# Editing a nanobody against a peptidase A2 domain-containing protein

The starting design is a 113-residue nanobody: QVQLQESGGGLVQAGGSLRLSCAASGNSFSAQSYGWYRQAPGKEREFVAAIFLGGTIKYADSVKGRFTISRDNAKNTVYLQMNSLKPEDTAVYYCASDNGRYWGQGTQVTVSS

Its target is a peptidase A2 domain-containing protein from bacterial candidate phyla: MQYAKFPFTSIGKTYLGTISRPYALIEIGSKHISYWIPAEAIVDTGADYTLFPRNYADLLNVNLNIECKPDTTLGVGGSETIYLCKNLVKIKIGQWQKIVPVGFLERNDVPLLLGRLGCLEVFRLLFNNQITYFDGEK

Computed backbone of the complex, before any changes:
Amino acid sequence: MQYAKFPFTSIGKTYLGTISRPYALIEIGSKHISYWIPAEAIVDTGADYTLFPRNYADLLNVNLNIECKPDTTLGVGGSETIYLCKNLVKIKIGQWQKIVPVGFLERNDVPLLLGRLGCLEVFRLLFNNQITYFDGEK
Amino acid sequence: QVQLQESGGGLVQAGGSLRLSCAASGNSFSAQSYGWYRQAPGKEREFVAAIFLGGTIKYADSVKGRFTISRDNAKNTVYLQMNSLKPEDTAVYYCASDNGRYWGQGTQVTVSS
Repeated sequence: MQYAKFPFTSIGKTYLGTISRPYALIEIGSKHISYWIPAEAIVDTGADYTLFPRNYADLLNVNLNIECKPDTTLGVGGSETIYLCKNLVKIKIGQWQKIVPVGFLERNDVPLLLGRLGCLEVFRLLFNNQITYFDGEK
Repeated sequence: QVQLQESGGGLVQAGGSLRLSCAASGNSFSAQSYGWYRQAPGKEREFVAAIFLGGTIKYADSVKGRFTISRDNAKNTVYLQMNSLKPEDTAVYYCASDNGRYWGQGTQVTVSS
């Protein structure tokens, strides 16, 4: 069963060639809002958690200080605070929909990343000819 | 950093039209998605429309067929054409990059019945 597929998005040319990123057009929600918000996320198998920039907490009406647990993560550029939230955030990828454990970062200058825990690792995930396929487990 | 400046809001009668503009300055305009959100007094800020990097456009159900989002990469500007306006469309309209990574200051749209 195929849940979704997304072509890579070209972001431009560099000296090393054309760069295209594995963006997925997903929908995000929470237990605190009654509607879905379309969002772009980069499919990142190197990320342990699905990671949200800080501003998404406001969009999803999530109170980081009350509903999430602060922790420290090592990212590019050093350590930073992350707010780990479970049982709050909903993600829809085509026909697949789940409450996903996520982290919110303190900063907004990062993209939304789809990570492995409770998300990417539940799919047969394939990059092929600059298309990302989200296939069902069997 | 990206700075966003909205313009084009105002008072309009129901059934009328307005075109909002969002001028973006700073980093590479073409490497980001852009969208419009709105917030009426006493209500949550809600999604209106977005244009994503690959060119895919999404609208809230309440505005489909009446509103059109577009972008002009040469002018680093995003537009929201609002037709067939209803009093329910009255709100502050905000331009946002990447679902609110950066926000404009907002422009008031008031639709009189």

All structures and binding outcomes here are computed predictions, not measurements. Residues are numbered sequentially along each chain, without an antibody scheme.

The binder's CDR2 lies across the target's Leu25 and Pro38 to Glu40, with Phe52 spanning the patch. Binder Ser33, in CDR1, and the backbone of Leu53 hydrogen-bond to target Glu40. CDR3 meets the target's helix at Asn55 and Tyr56 and its loop at Asn108 and Asp109, while the framework touches target Tyr35, Pro38 and Leu59.

Each trial edits the running best binder, initially this design, and only improvements are carried forward.

## 1. G54Y/N99F

Is G54Y/N99F worth making?

Result: Probably not; binding is predicted to fall sharply. Binder Gly54 grazed target Thr9 and Glu40, and Asn99 hydrogen-bonded to the target's Pro38 backbone. With aromatic rings at both positions, the binder cannot be placed reliably, so contacts offer no explanation.

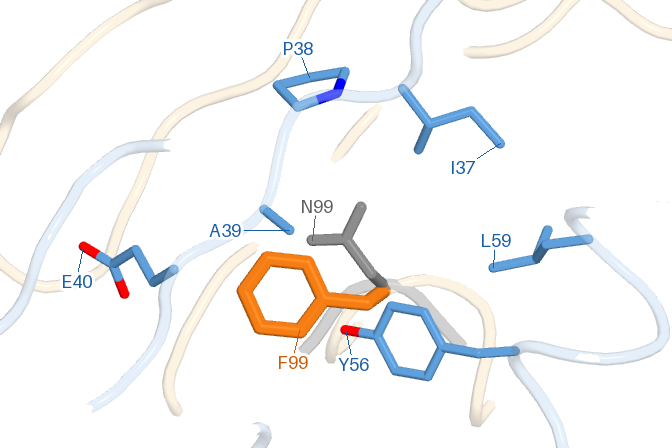
N99F beside target Ile37 to Glu40, Tyr56 and Leu59, with the old side chain gray, the new one orange and target residues blue. Throughout, dashed lines are the polar contacts of just the one model drawn; the description keeps to bonds found in a majority of the models.

## 2. S33G/N99R

What is the predicted effect of S33G/N99R?

Result: Negative, and strongly so. Glycine lacks the hydroxyl that Ser33 offered target Glu40, and arginine adds length and charge to CDR3. Either could matter, but the modelled complex is too uncertain to say.

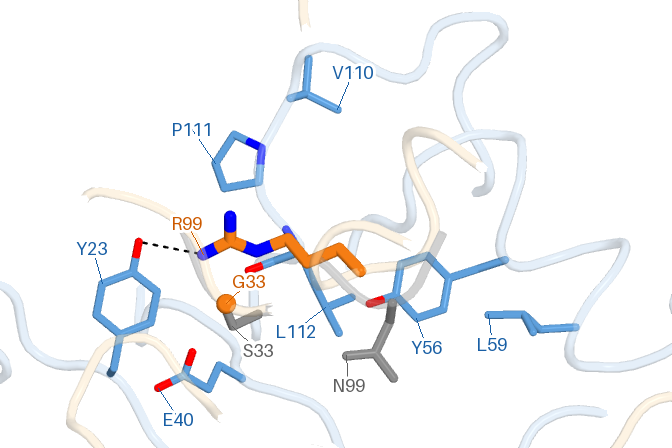
S33G/N99R near target Tyr23, Glu40, Tyr56 and Val110 to Leu112.

## 3. G100L/R101E

Is G100L/R101E beneficial, detrimental or neutral?

Result: Beneficial, by prediction, and it becomes the running best. Binder Leu100 keeps the backbone hydrogen bond to target Asn55 and adds a side chain against Asn55, Tyr56 and Leu59. Binder Glu101 still meets target Asn108 and Asp109, without arginine's hydrogen bond. Covering the helix's nonpolar surface plausibly outweighs that loss and the reduced packing of binder Leu53 and Asn99.

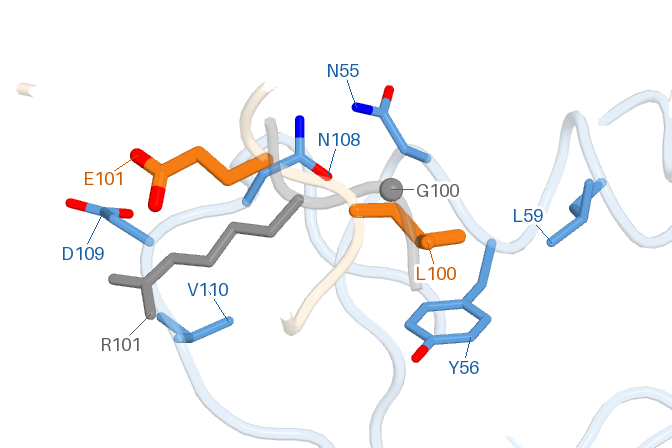
G100L/R101E with target Asn55, Tyr56, Leu59 and Asn108 to Val110.

## 4. G54P/L100V

Does G54P/L100V undermine the running best, build on it or keep pace?

Result: It undermines predicted binding. Binder Val100 touches the same helix residues as leucine, Pro54 makes no lasting contact, and Glu46 leaves target Tyr35. Proline may constrain CDR2, or the shorter valine may fit less snugly.

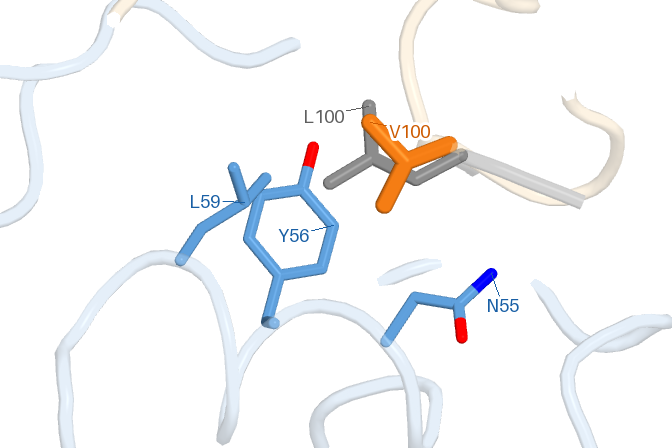
L100V beside target Asn55, Tyr56 and Leu59.

## 5. G54P/T56H

What consequence does G54P/T56H have for binding?

Result: Predicted binding becomes much weaker. Binder His56 rests on target Leu25 as threonine did, Pro54 again finds no stable partner, and Trp103 gains target Leu59. These contacts do not explain so large a drop.

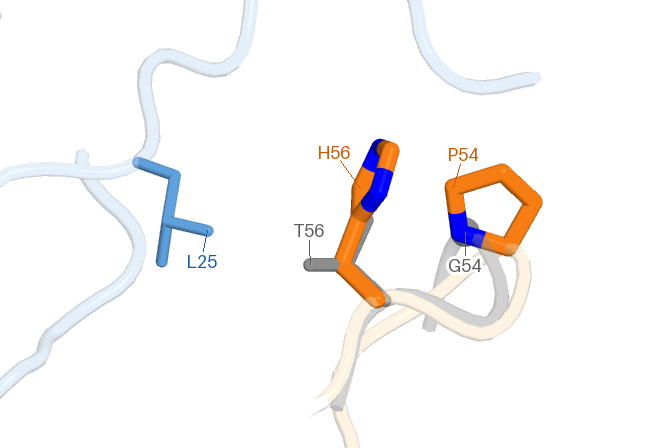
G54P/T56H with target Leu25.

## 6. S33D/N99T

Would you estimate that S33D/N99T improves, impairs or maintains binding?

Result: It is expected to impair binding greatly. Asp33 replaces a hydrogen bond to target Glu40 with a neighbouring negative charge, and binder Leu53 loses its bond to Glu40 too. Position 99 shifts its hydrogen bond from the backbone of target Val110, its partner in the running best, to that of Asn108. Repulsion at Glu40 is a likely contributor.

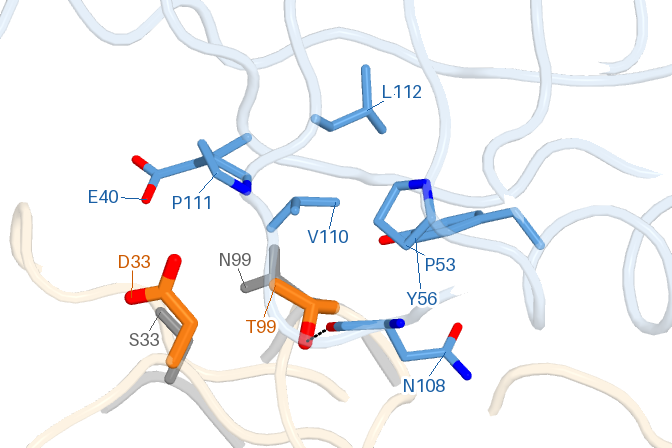
S33D/N99T near target Glu40, Tyr56, Asn108 and Val110.

## 7. L100P/E101R

Would L100P/E101R be worthwhile?

Result: Probably not; a large loss of binding is predicted. Proline has no backbone NH to donate, and position 100 loses its hydrogen bond and packing with target Asn55. Binder Arg101 reaches target Pro53, Tyr56 and Pro111 and bonds to Asn55, Asn108 and Val110, but this wider reach apparently fails to compensate.

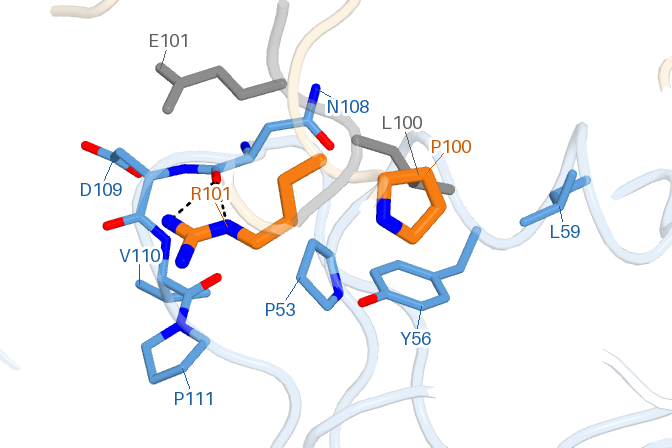
L100P/E101R among target Pro53, Tyr56, Leu59 and Asn108 to Pro111.

## 8. D98G/N99W

How is D98G/N99W predicted to affect binding?

Result: Positively, and both edits join the running best. Where Asn99 bonded to the target's Val110 backbone, Trp99 nestles among target Tyr23, Ile42, Tyr56, Pro111 and Leu112 and bonds to the Glu40 backbone. Gly98 removes a negative charge near that same glutamate. Filling a hydrophobic pocket and relieving repulsion may both help.

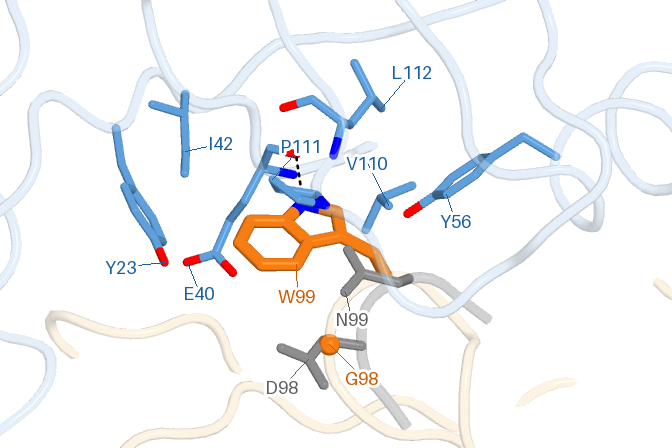
D98G/N99W with target Tyr23, Glu40, Ile42, Tyr56, Pro111 and Leu112.

## 9. F52L/L100M

Which label fits F52L/L100M: beneficial, detrimental or neutral?

Result: Strongly detrimental to predicted binding. Binder Leu52 keeps target Leu25 and Glu40 but gives up Pro38 and Ala39. Binder Met100 retains its backbone bond to target Asn55 but no longer packs there. Thinner coverage at either site could be responsible.

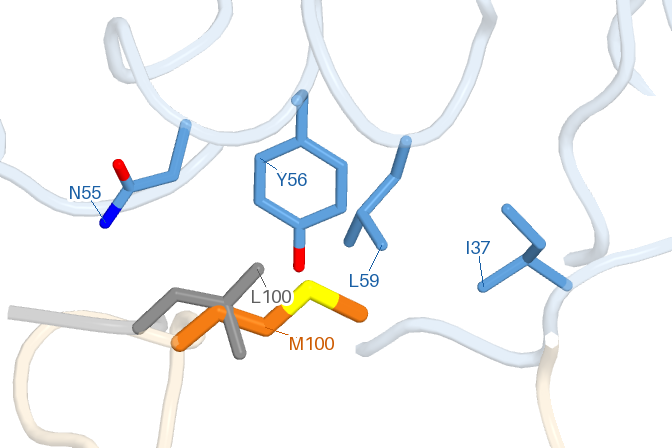
L100M beside target Ile37, Asn55, Tyr56 and Leu59.

## 10. A31R/W99L

Does A31R/W99L build on the running best, undermine it or keep pace?

Result: It severely undermines predicted binding. Binder Arg31 bonds to the target's Ile11 backbone, where alanine had no regular contact. Leu99 keeps only target Pro111 from tryptophan's pocket and loses the Glu40 backbone bond, suggesting that it fills the space poorly.

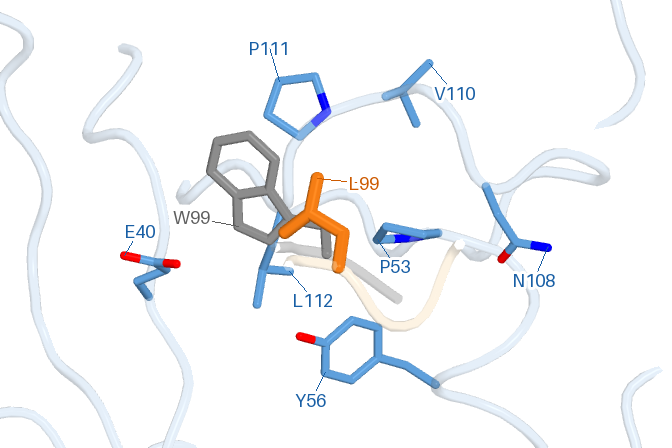
W99L near target Glu40, Tyr56, Pro111 and Leu112.

## 11. W99N/E101R

What happens to binding with W99N/E101R?

Result: It is predicted to weaken greatly. Binder Asn99 preserves the bond to the target's Glu40 backbone but none of tryptophan's packing. Arg101 stays against target Asn108 and Asp109 and removes a like-charge pairing. Neither feature seems able to replace a buried ring.

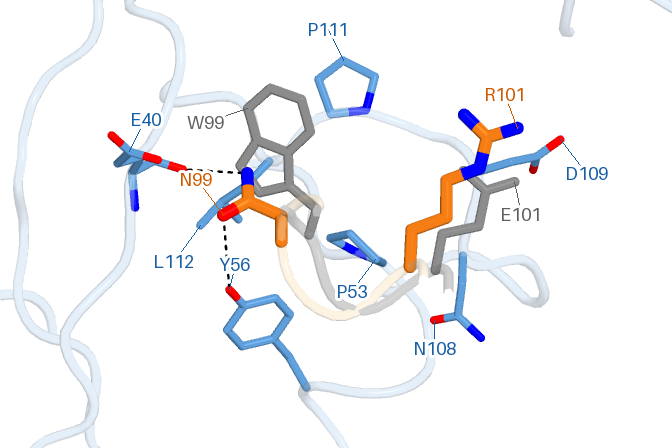
W99N/E101R with target Glu40, Tyr56, Asn108, Asp109 and Pro111.

## 12. A31L/F52Y

Is A31L/F52Y likely to improve, impair or maintain binding?

Result: It is predicted to impair binding. Binder Leu31 only brushes target Ile11. Tyr52 trades packing against target Pro38 and Ala39 for a hydrogen bond to the Pro38 backbone, while binder Leu53 loses target Tyr23 and its bond to Glu40. Accommodating the hydroxyl may displace CDR2.

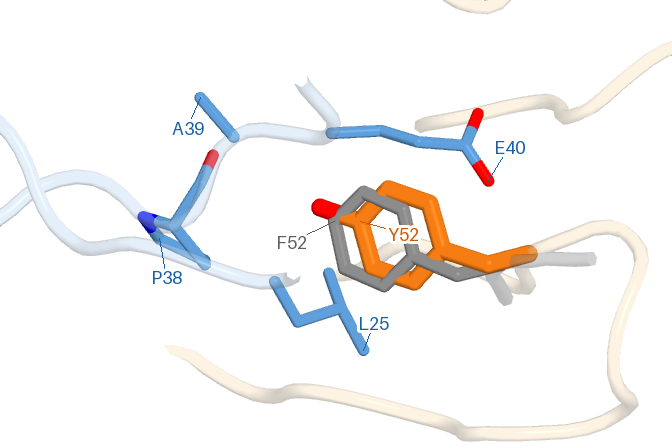
F52Y beside target Leu25 and Pro38 to Glu40.

## 13. G54L/E101N

Is G54L/E101N worth adopting?

Result: Probably not; computed binding drops steeply. Binder Leu54 reaches target Pro7, where glycine only skimmed Thr9. Asn101 exchanges packing against target Asn108 and Asp109 for a bond to the Asn108 backbone, and binder Trp99 loses target Tyr56. Lost packing or strain in CDR2 might contribute, but the cause is unclear.

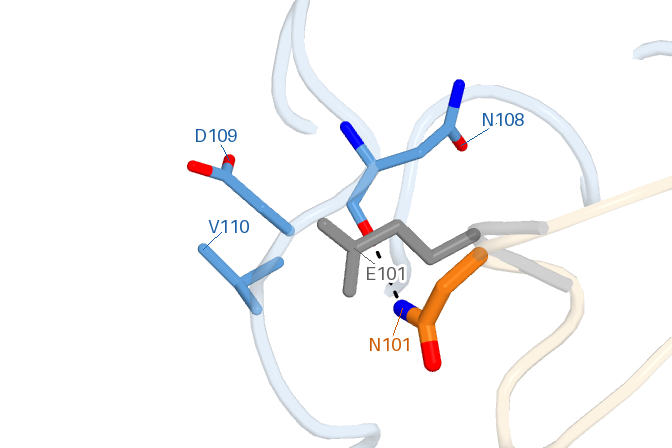
E101N near target Asn108, Asp109 and Val110.

## 14. T56S/W99F

What word describes the predicted effect of T56S/W99F?

Result: Neutral, roughly, so the running best stays. Binder Phe99 retains target Tyr23, Ile42, Pro111 and Leu112 without the Glu40 backbone bond, while Ser56 loosens contact with target Leu25. Alongside trials 10 and 11, this suggests that aromatic bulk at 99 matters more than the hydrogen bond.

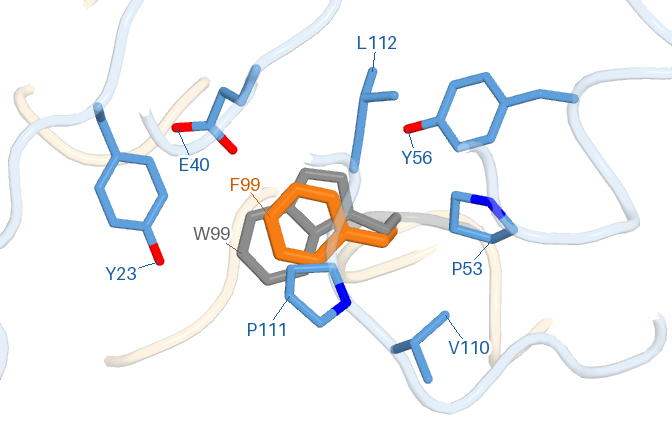
W99F among target Tyr23, Glu40, Tyr56, Pro111 and Leu112.

## 15. F52Y/K58L

Would you label F52Y/K58L beneficial, detrimental or neutral?

Result: Detrimental, by a wide predicted margin. Binder Leu58 keeps lysine's contact with target Pro38 and adds Leu25. Tyr52 again stops packing against target Pro38 and Ala39, and binder Leu53 suffers the same losses as in trial 12. The repetition casts suspicion on tyrosine.

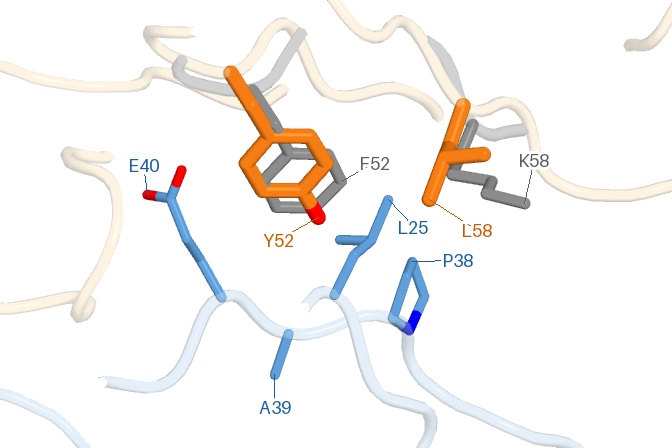
F52Y/K58L with target Leu25 and Pro38 to Glu40.

## 16. F52M/G54N

Does F52M/G54N undermine the running best, keep pace or build on it?

Result: It builds on it, improving predicted binding, and both edits are kept. Binder Met52 preserves phenylalanine's contacts with target Leu25, Pro38, Ala39 and Glu40, while Asn54 just grazes Leu25. Binder Lys58 gains a salt bridge to target Glu27, and binder Phe47 and Leu53 settle against target Tyr35 and Glu40 respectively, although binder Trp99 loses target Tyr56. Flexible methionine may let its neighbours seat better.

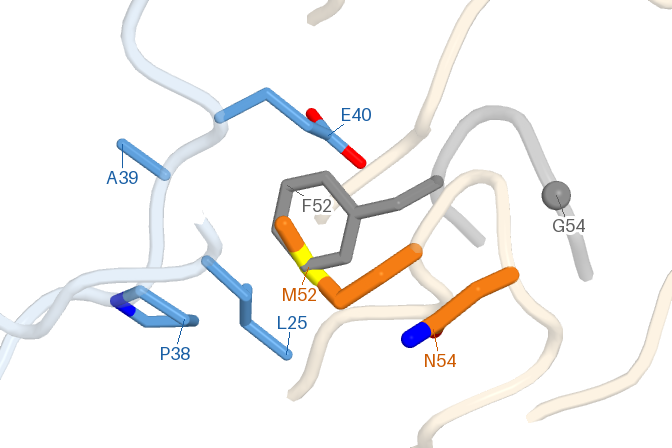
F52M/G54N beside target Leu25 and Pro38 to Glu40.

## 17. M52L/N54T

What does M52L/N54T do to binding?

Result: Modelled binding becomes weaker. Binder Leu52 again misses target Pro38 and Ala39, Thr54 moves a faint contact from target Leu25 to Glu40, and the salt bridge to target Glu27 disappears. Branched leucine probably lacks methionine's reach.

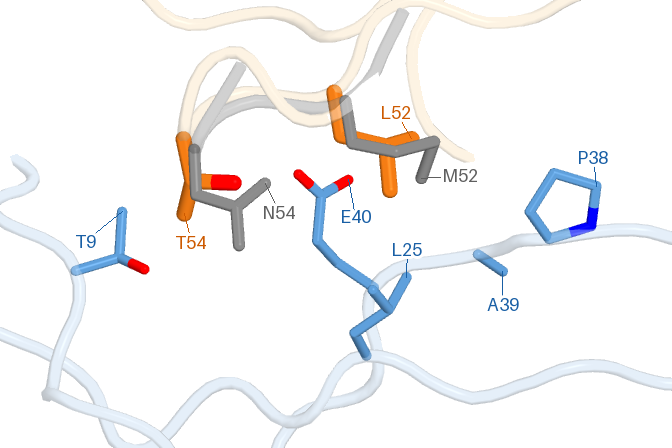
M52L/N54T near target Thr9, Leu25 and Pro38 to Glu40.

## 18. S33A/L53R

Do you expect S33A/L53R to improve, impair or maintain binding?

Result: It likely impairs binding, as modelled. Binder Arg53 keeps leucine's contacts and adds target Thr9 and a salt bridge to Glu40. However, Ala33 cannot make serine's hydrogen bond to that glutamate, and binder Met52 loses target Ala39. The new charge pair apparently does not repay these losses.

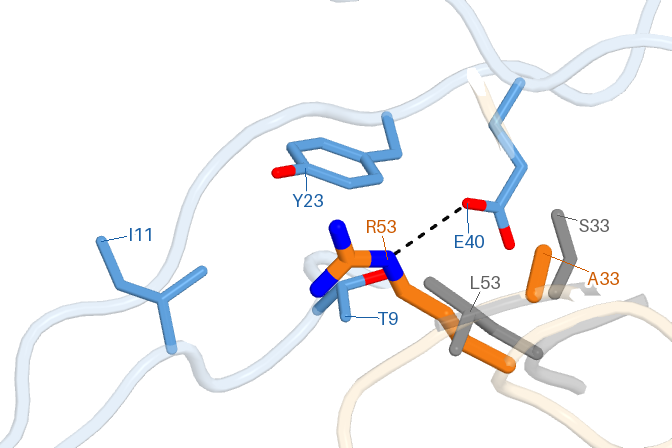
S33A/L53R with target Thr9, Ile11, Tyr23 and Glu40.

## What this target wants from a binder

The overall best comes from trial 16, carries F52M/G54N/D98G/N99W/G100L/R101E, and is predicted to bind far better than the start, with a confidently modelled interface.

Its sequence is: QVQLQESGGGLVQAGGSLRLSCAASGNSFSAQSYGWYRQAPGKEREFVAAIMLNGTIKYADSVKGRFTISRDNAKNTVYLQMNSLKPEDTAVYYCASGWLEYWGQGTQVTVSS

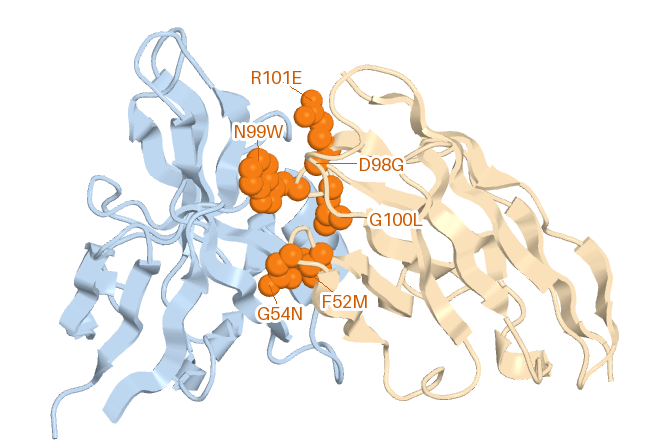
The final complex, with the target pale blue, the binder pale orange and side chains that differ from the start as orange spheres.

Because edits came in pairs, preferences at single positions are inferences. The predictions favor an aromatic residue at binder position 99, tryptophan or phenylalanine, in the pocket lined by target Tyr23, Ile42, Pro111 and Leu112. They favor leucine at 100, covering the target's helix while bonding to Asn55, and methionine or phenylalanine at 52, reaching target Pro38 and Ala39.

Around these hydrophobic anchors, they favor keeping the hydrogen bonds from binder Ser33 and the Leu53 backbone to target Glu40, and keeping binder Lys58 within reach of target Glu27. Position 54 accommodates glycine or asparagine, and 101 tolerates glutamate despite target Asp109.

The predictions argue against acidic side chains near target Glu40, leucine or tyrosine at binder position 52, proline at 54 or 100, and non-aromatic residues at 99. New polar contacts repeatedly fail to rescue designs that give up close hydrophobic fit.